# Designing a nanobody against a DUF2914 protein

The surface covered by this nanobody was a patch of strands and loops on a DUF2914 domain-containing protein from Desulfobacterales, where prolines and aromatic rings lay among polar side chains. Every structure and binding outcome described here was predicted by computer, and none was measured.

Target sequence: MIVICALLCTGLLFIDPYKGNAQPPDVVLSHAVICESIQSYQPVNPAVVFSMARGEVFCFSHFDPVRIKTPIFHKWYKQDKLIFTMRLVLTPPNWSSFSRIQLRDADKGPWRVEIQDVDGNRLKTLRFSITD

Starting nanobody: EVQLVESGGGLVQPGGSLRLSCAASGRTFRIQAVGWFRQAPGKGRELVASISWGSGSTYYPDSVEGRFTISRDNAKRMVYLQMNSLRAEDTAVYYCAARILSEDGPPEWYWGQGTQVTVSS

Predicted structure:
């Protein structure tokens, strides 16, 4: 049994963050962005507004720790409609992944990427827009 | 760019212990993870322990869980593998390896020269 540190800090019992039966999560998202490109497996020029003229846009995510080999998913939505799901396998002890879309004239407007674990839990939502 | 040098291998009896060391030099800021791999004669290389350079989280396959412990000292640029309760099937060449941000592709493991561990009665 592990006692949660937050409770001790508020005048209740707390230790090294947890628990009745809490387990450390299998994967922890440490960094995620939408960006213009990937170089050396790192995001370049993260932003929230992107020009159609670039032709593509990337979603980058880094997980640390990764405690087991397991997939995560980048779910791309255009105007709240799911367009594309990318399954990305993470490998211990940490892992970086990315996905991309190619932009067409009809792709202007609001977008988001939801990053989900294998159980469907939403770990992050990254919102952006495509303009001229 | 990154250089890795292993030491600490040798001959040990079953049930014994060894501690392997790995000294990292060069552009160590590019390291994402360090691992120990082993290769027995006629077999492929297998990961036996790894550690995240960022978080310090560790990973072990079932075959060594509870017997091997990886640790690091980032200030000294050292990584260690403590091997306890050694068995004959642990006999192999052990390699320190770093997973490094590459210039043009996915991160790849870069290997040291290897150190022999022999477990025999």

Numbering runs sequentially along each chain, with no antibody scheme. At the start, the binder's CDR1 loop met target N94, CDR2 covered target D64, P65 and P92 to N94, and CDR3 reached target Y41, Q42, N94 and W95. All substitutions were in the binder, and each design was built from and compared with the baseline, the best design up to that point.

Design 1. Q32E+A33S+I100R changed two CDR1 contacts: Q32 made a backbone hydrogen bond to target N94, and A33 rested against target P93. I100, in CDR3, had no steady partner. What the trio did, basically, was sharply reduce predicted binding. The nanobody could no longer be placed reliably, and no single substitution could be blamed.

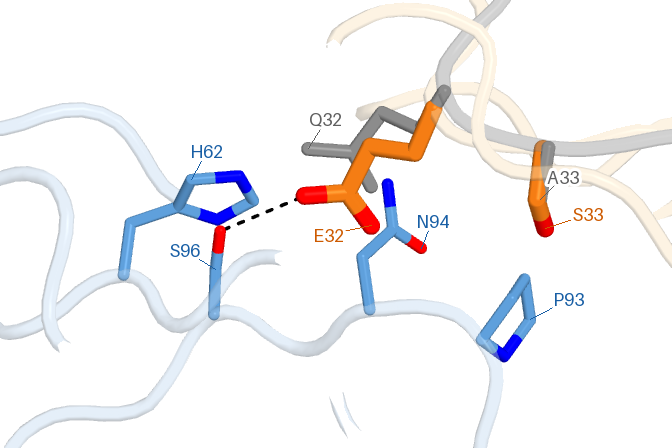
Q32E+A33S near target H62, P93, N94 and S96, with old side chains in gray, new ones in orange and target residues in blue. Dashes in these pictures mark polar contacts in a single prediction; the description keeps to bonds found in a majority of the models.

Design 2. Y59N+R99K+S102G altered CDR2 and CDR3. Y59 lay against target P92, R99 hydrogen-bonded to target N94 and leaned on W95, and S102 grazed target S40. For this variant, the predicted strength of binding shrank greatly, and no dependable arrangement emerged. Lysine keeps arginine's charge but lacks its flat, multi-donor tip, which may have mattered, as may the lost tyrosine ring.

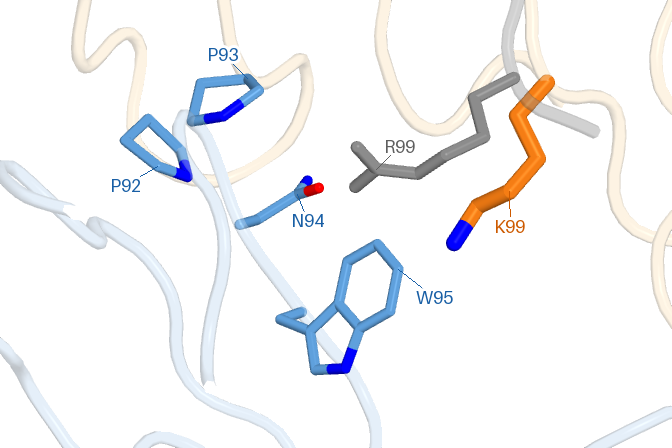
R99K laid onto the baseline pose, with target P92, P93, N94 and W95.

Design 3. I100R+G105L+P107H fell within CDR3, where I100 lacked a steady contact, G105 brushed target Y41 and P107 sat against that ring. The effect on predicted binding was positive, and this became the baseline. H107 kept the contact with target Y41, added W95 and hydrogen-bonded to the S96 backbone, while R100 and L105 made no consistent contact. Histidine can donate a hydrogen bond where proline cannot, making it the likeliest contributor, though it was not tested alone.

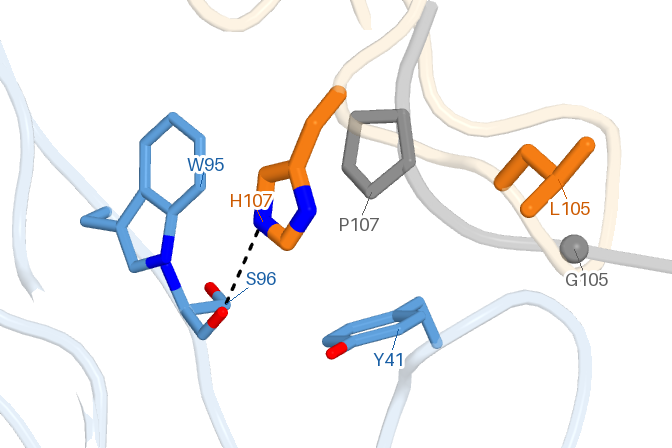
P107H+G105L with target Y41, W95 and S96.

Design 4. G54K+S102G+H107Q replaced that histidine, along with CDR2's G54, which skimmed target D64, and S102, near target S40. What these substitutions did was reduce modelled binding. Q107 kept histidine's contacts and K54 found no steady partner, but CDR2 serines lost some contacts with target D64, P65 and N94. A disturbed CDR2 was one possible cause.

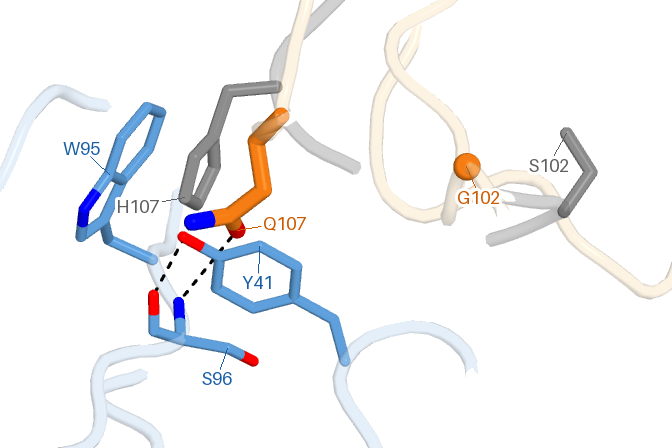
H107Q+S102G with target Y41, W95 and S96.

Design 5. Q32E alone changed the CDR1 residue whose backbone bonded to target N94. For this variant, the computed strength of binding grew, and it became the baseline. The bond remained, while binder L101 moved from target Q42 to Y41. These contacts did not clearly explain the gain; since the side chains are similar in size, charge may have helped. With Q32E and I100R both now accepted, A33S became the main suspect in design 1.

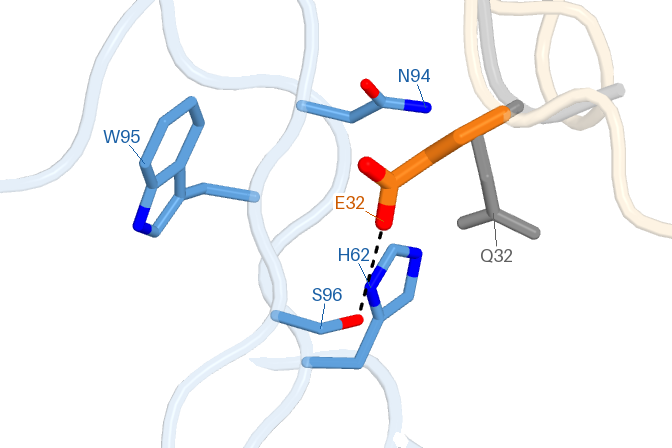
Q32E with target H62, N94, W95 and S96.

Design 6. R99Y replaced the CDR3 arginine that bonded to both backbone and side chain of target N94 and lay against W95. The effect on predicted binding was strongly negative. No trustworthy complex was found. Tyrosine offers a ring for packing, but probably could not reproduce arginine's hydrogen bonds or charge.

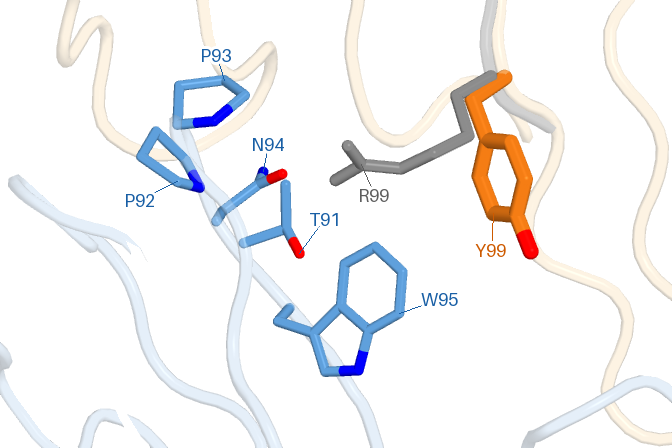
R99Y laid onto the baseline pose, with target T91 through W95.

Design 7. R30N+A33I+S55N involved CDR1's R30, lightly touching target S40 and Q42; A33, against target P93; and CDR2's S55, hydrogen-bonded to target D64. What the combination did was cut expected binding severely. The binder's position became uncertain. Branched isoleucine may have crowded the proline, although the other substitutions could also have contributed.

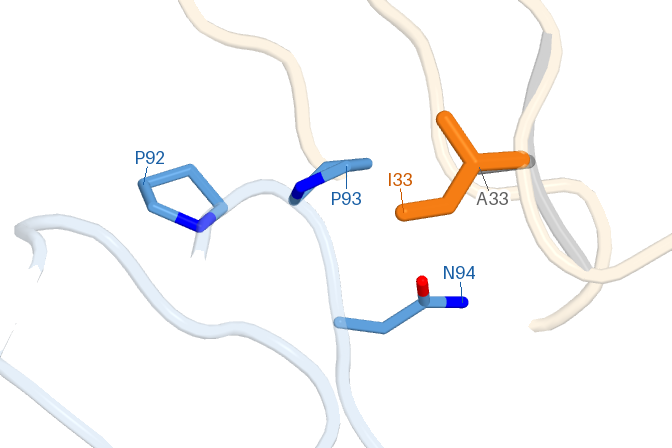
A33I laid onto the baseline pose, with target P92, P93 and N94.

Design 8. E32Q+L101P+H107Q changed E32, bonded to target N94, and two CDR3 residues resting on target Y41, with H107 also engaging target W95 and S96. Predicted binding strength shrank greatly. Yet those contacts survived, and Q32 even added a hydrogen bond to target S96, so contacts did not explain the loss. Undoing design 5 probably cost something, and proline may have constrained CDR3.

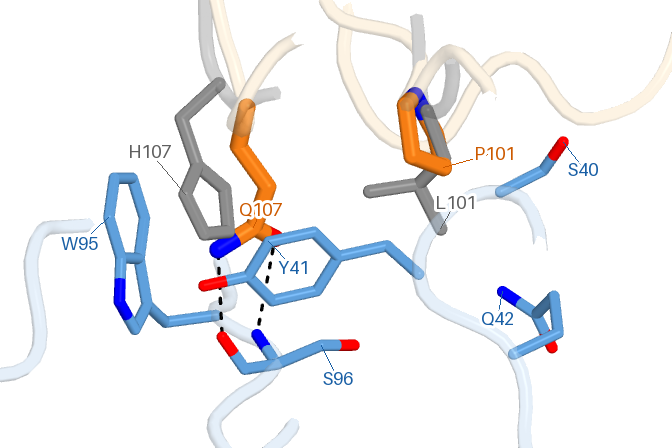
H107Q+L101P with target S40, Y41, Q42, W95 and S96.

Design 9. R30Q+I51V+H107M spanned all three CDRs. R30 grazed target S40 and Q42, I51 grazed target P93, and H107 engaged target Y41, W95 and S96. The effect on computed binding was strongly negative, leaving no credible placement. Methionine's side chain cannot donate histidine's hydrogen bond, a plausible but unisolated cause.

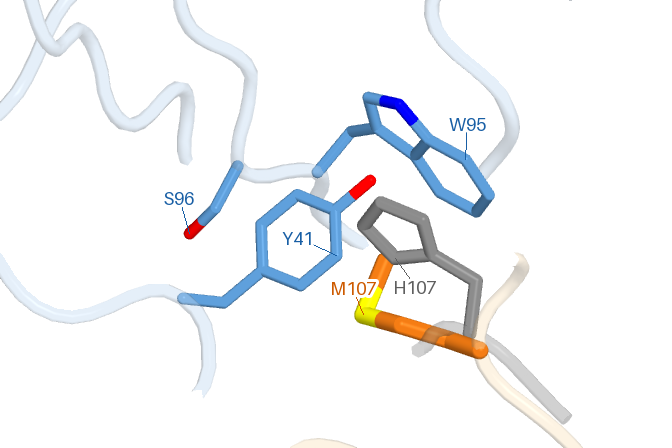
H107M with target Y41, W95 and S96.

Design 10. E32Q+V34T+H107P restored two starting residues, at positions contacting target N94 and target Y41, W95 and S96 respectively, and changed CDR1's V34, which had no steady partner. What this did, basically, was greatly reduce predicted binding. The complex could not be modelled with confidence. Reversing parts of both earlier gains was a likely reason, with threonine's role unknown.

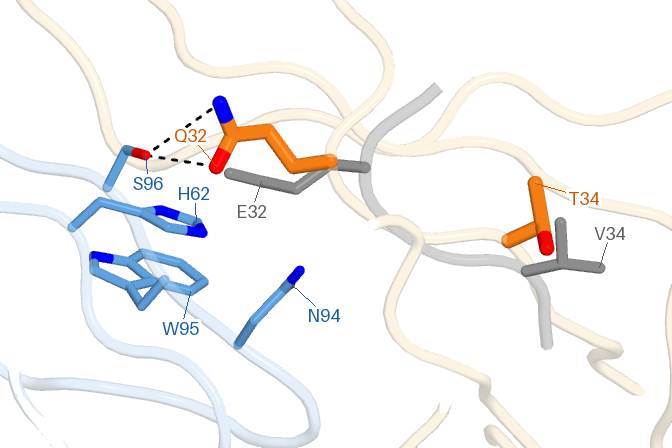
E32Q+V34T with target H62, N94, W95 and S96.

Design 11. R30G+G54R+L105G changed one peripheral residue in each CDR: R30 brushed target S40 and Q42, G54 brushed target D64, and L105 had no regular contact. Modelled binding strength grew, and this became the baseline. G30 and G105 only grazed target Y41 and F98 respectively, and R54 held nothing steadily. Elsewhere, binder F29 settled against target Q42, E32 against target S96, and S57 bonded to target D64, while some contacts with target P93, D64 and Y41 disappeared. The benefit seemed indirect, perhaps because the glycines let the loops resettle.

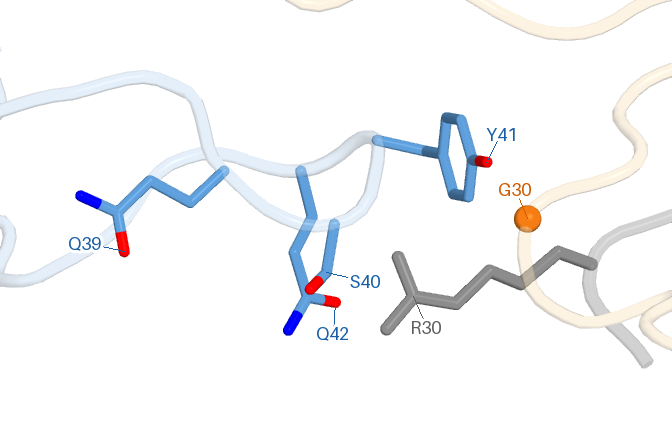
R30G with target Q39, S40, Y41 and Q42.

Design 12. L101Y+S102I+E103Q altered the middle of CDR3. L101 now nestled against target F60, S96 and F98; S102 skimmed target I38 and F98; and E103 lay along target Q39 and bonded to the S40 backbone. The effect on predicted binding was strongly negative. Y101 met target Y41 and S96 but neither phenylalanine, Q103 bonded to the target I38 backbone instead, and R100 lost a hydrogen bond to target Y41. The larger tyrosine may not have fitted leucine's hydrophobic niche.

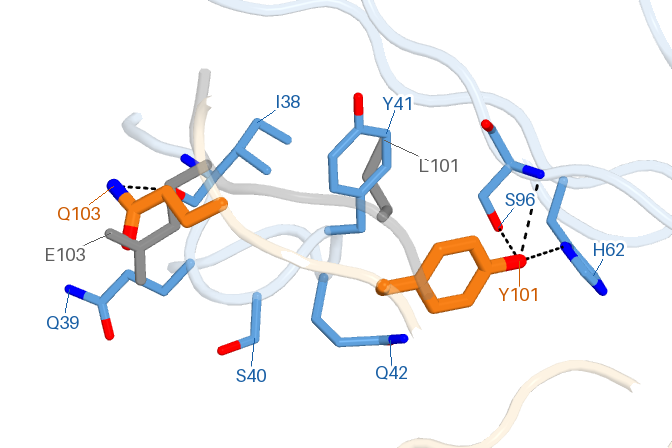
L101Y+E103Q with target I38 through Q42, H62 and S96.

Design 13. L101I+D104N+G105D changed the same leucine and two CDR3 residues lightly touching target F98. What these substitutions did was reduce expected binding. The binder shifted, with I101 against target Q42 in place of the phenylalanines, and E32 lost its hydrogen bonds to target S96. Isoleucine's earlier branching or the loss of glycine's flexibility could have reshaped the loop.

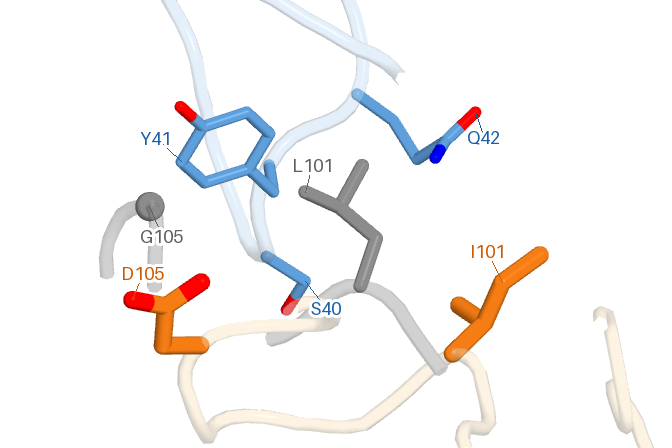
L101I+G105D with target S40, Y41 and Q42, the old binder laid onto the new pose.

Design 14. S50L+S57W+R99E replaced two CDR2 serines, which met target P93 and D64 respectively, and the arginine at target N94 and W95. For this variant, predicted binding strength fell steeply. No reliable pose remained. Extra bulk in CDR2 and charge reversal at an already sensitive position were both plausible causes.

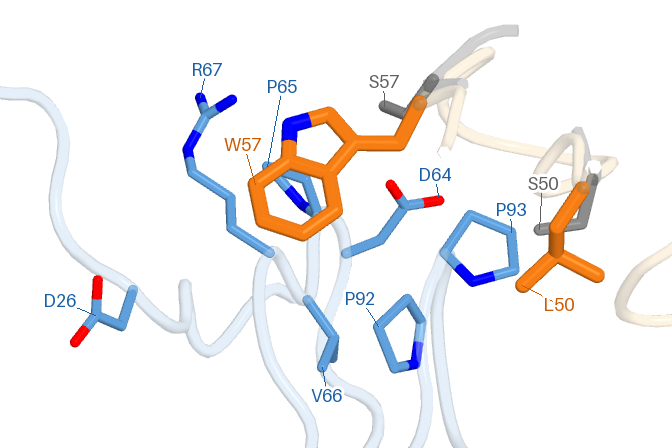
S57W+S50L laid onto the baseline pose, with target residues including D64, P65, P92 and P93.

Design 15. E103K reversed the charge of the CDR3 residue contacting target Q39 and the S40 backbone. The effect on computed binding was negative. K103 lost both contacts and merely brushed target I38 and F98. Glutamate can accept a hydrogen bond from a backbone amide, whereas lysine's side chain cannot, which probably explained the decline.

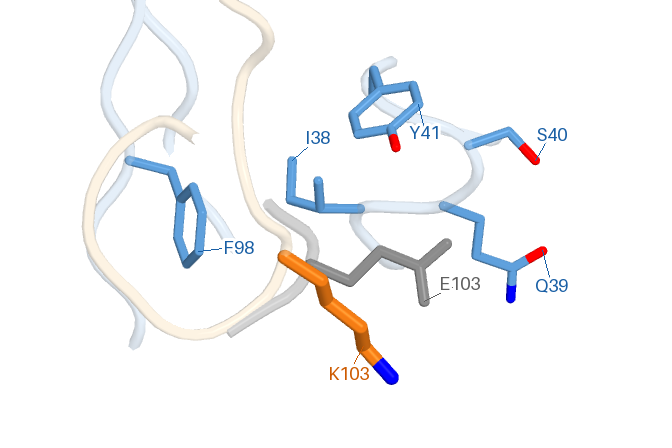
E103K with target I38, Q39, S40, Y41 and F98.

The best overall was design 11, carrying R30G+Q32E+G54R+I100R+P107H relative to the start, with position 105 back at glycine. It was predicted to bind far better than the starting nanobody, through a confidently modelled interface.

Final nanobody: EVQLVESGGGLVQPGGSLRLSCAASGRTFGIEAVGWFRQAPGKGRELVASISWRSGSTYYPDSVEGRFTISRDNAKRMVYLQMNSLRAEDTAVYYCAARRLSEDGPHEWYWGQGTQVTVSS

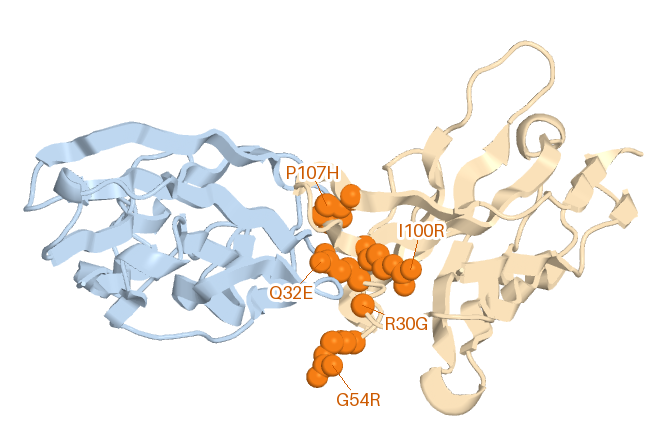
The final complex, with the target in pale blue, the binder in pale orange and side chains differing from the start as orange spheres.

The predictions favored a binder that held the target's P92 to W95 stretch closely. Binder R99 supplied hydrogen bonds and packing there, small A33 and S50 and aromatic Y59 covered the prolines, and serines 52, 55 and 57 bonded to nearby target D64. Glutamate at binder position 32 and histidine at 107 engaged target S96. Binder L101 covered target F60 and F98, while F29, R100 and E103 met target Q39 through Q42.

Single substitutions supported R99, E32 and E103 directly; the other preferences were inferred from contacts and combined changes. On that evidence, the predictions favored keeping those three charged residues, and avoiding larger side chains at binder positions 33, 50 and 57 or replacements for L101 and H107.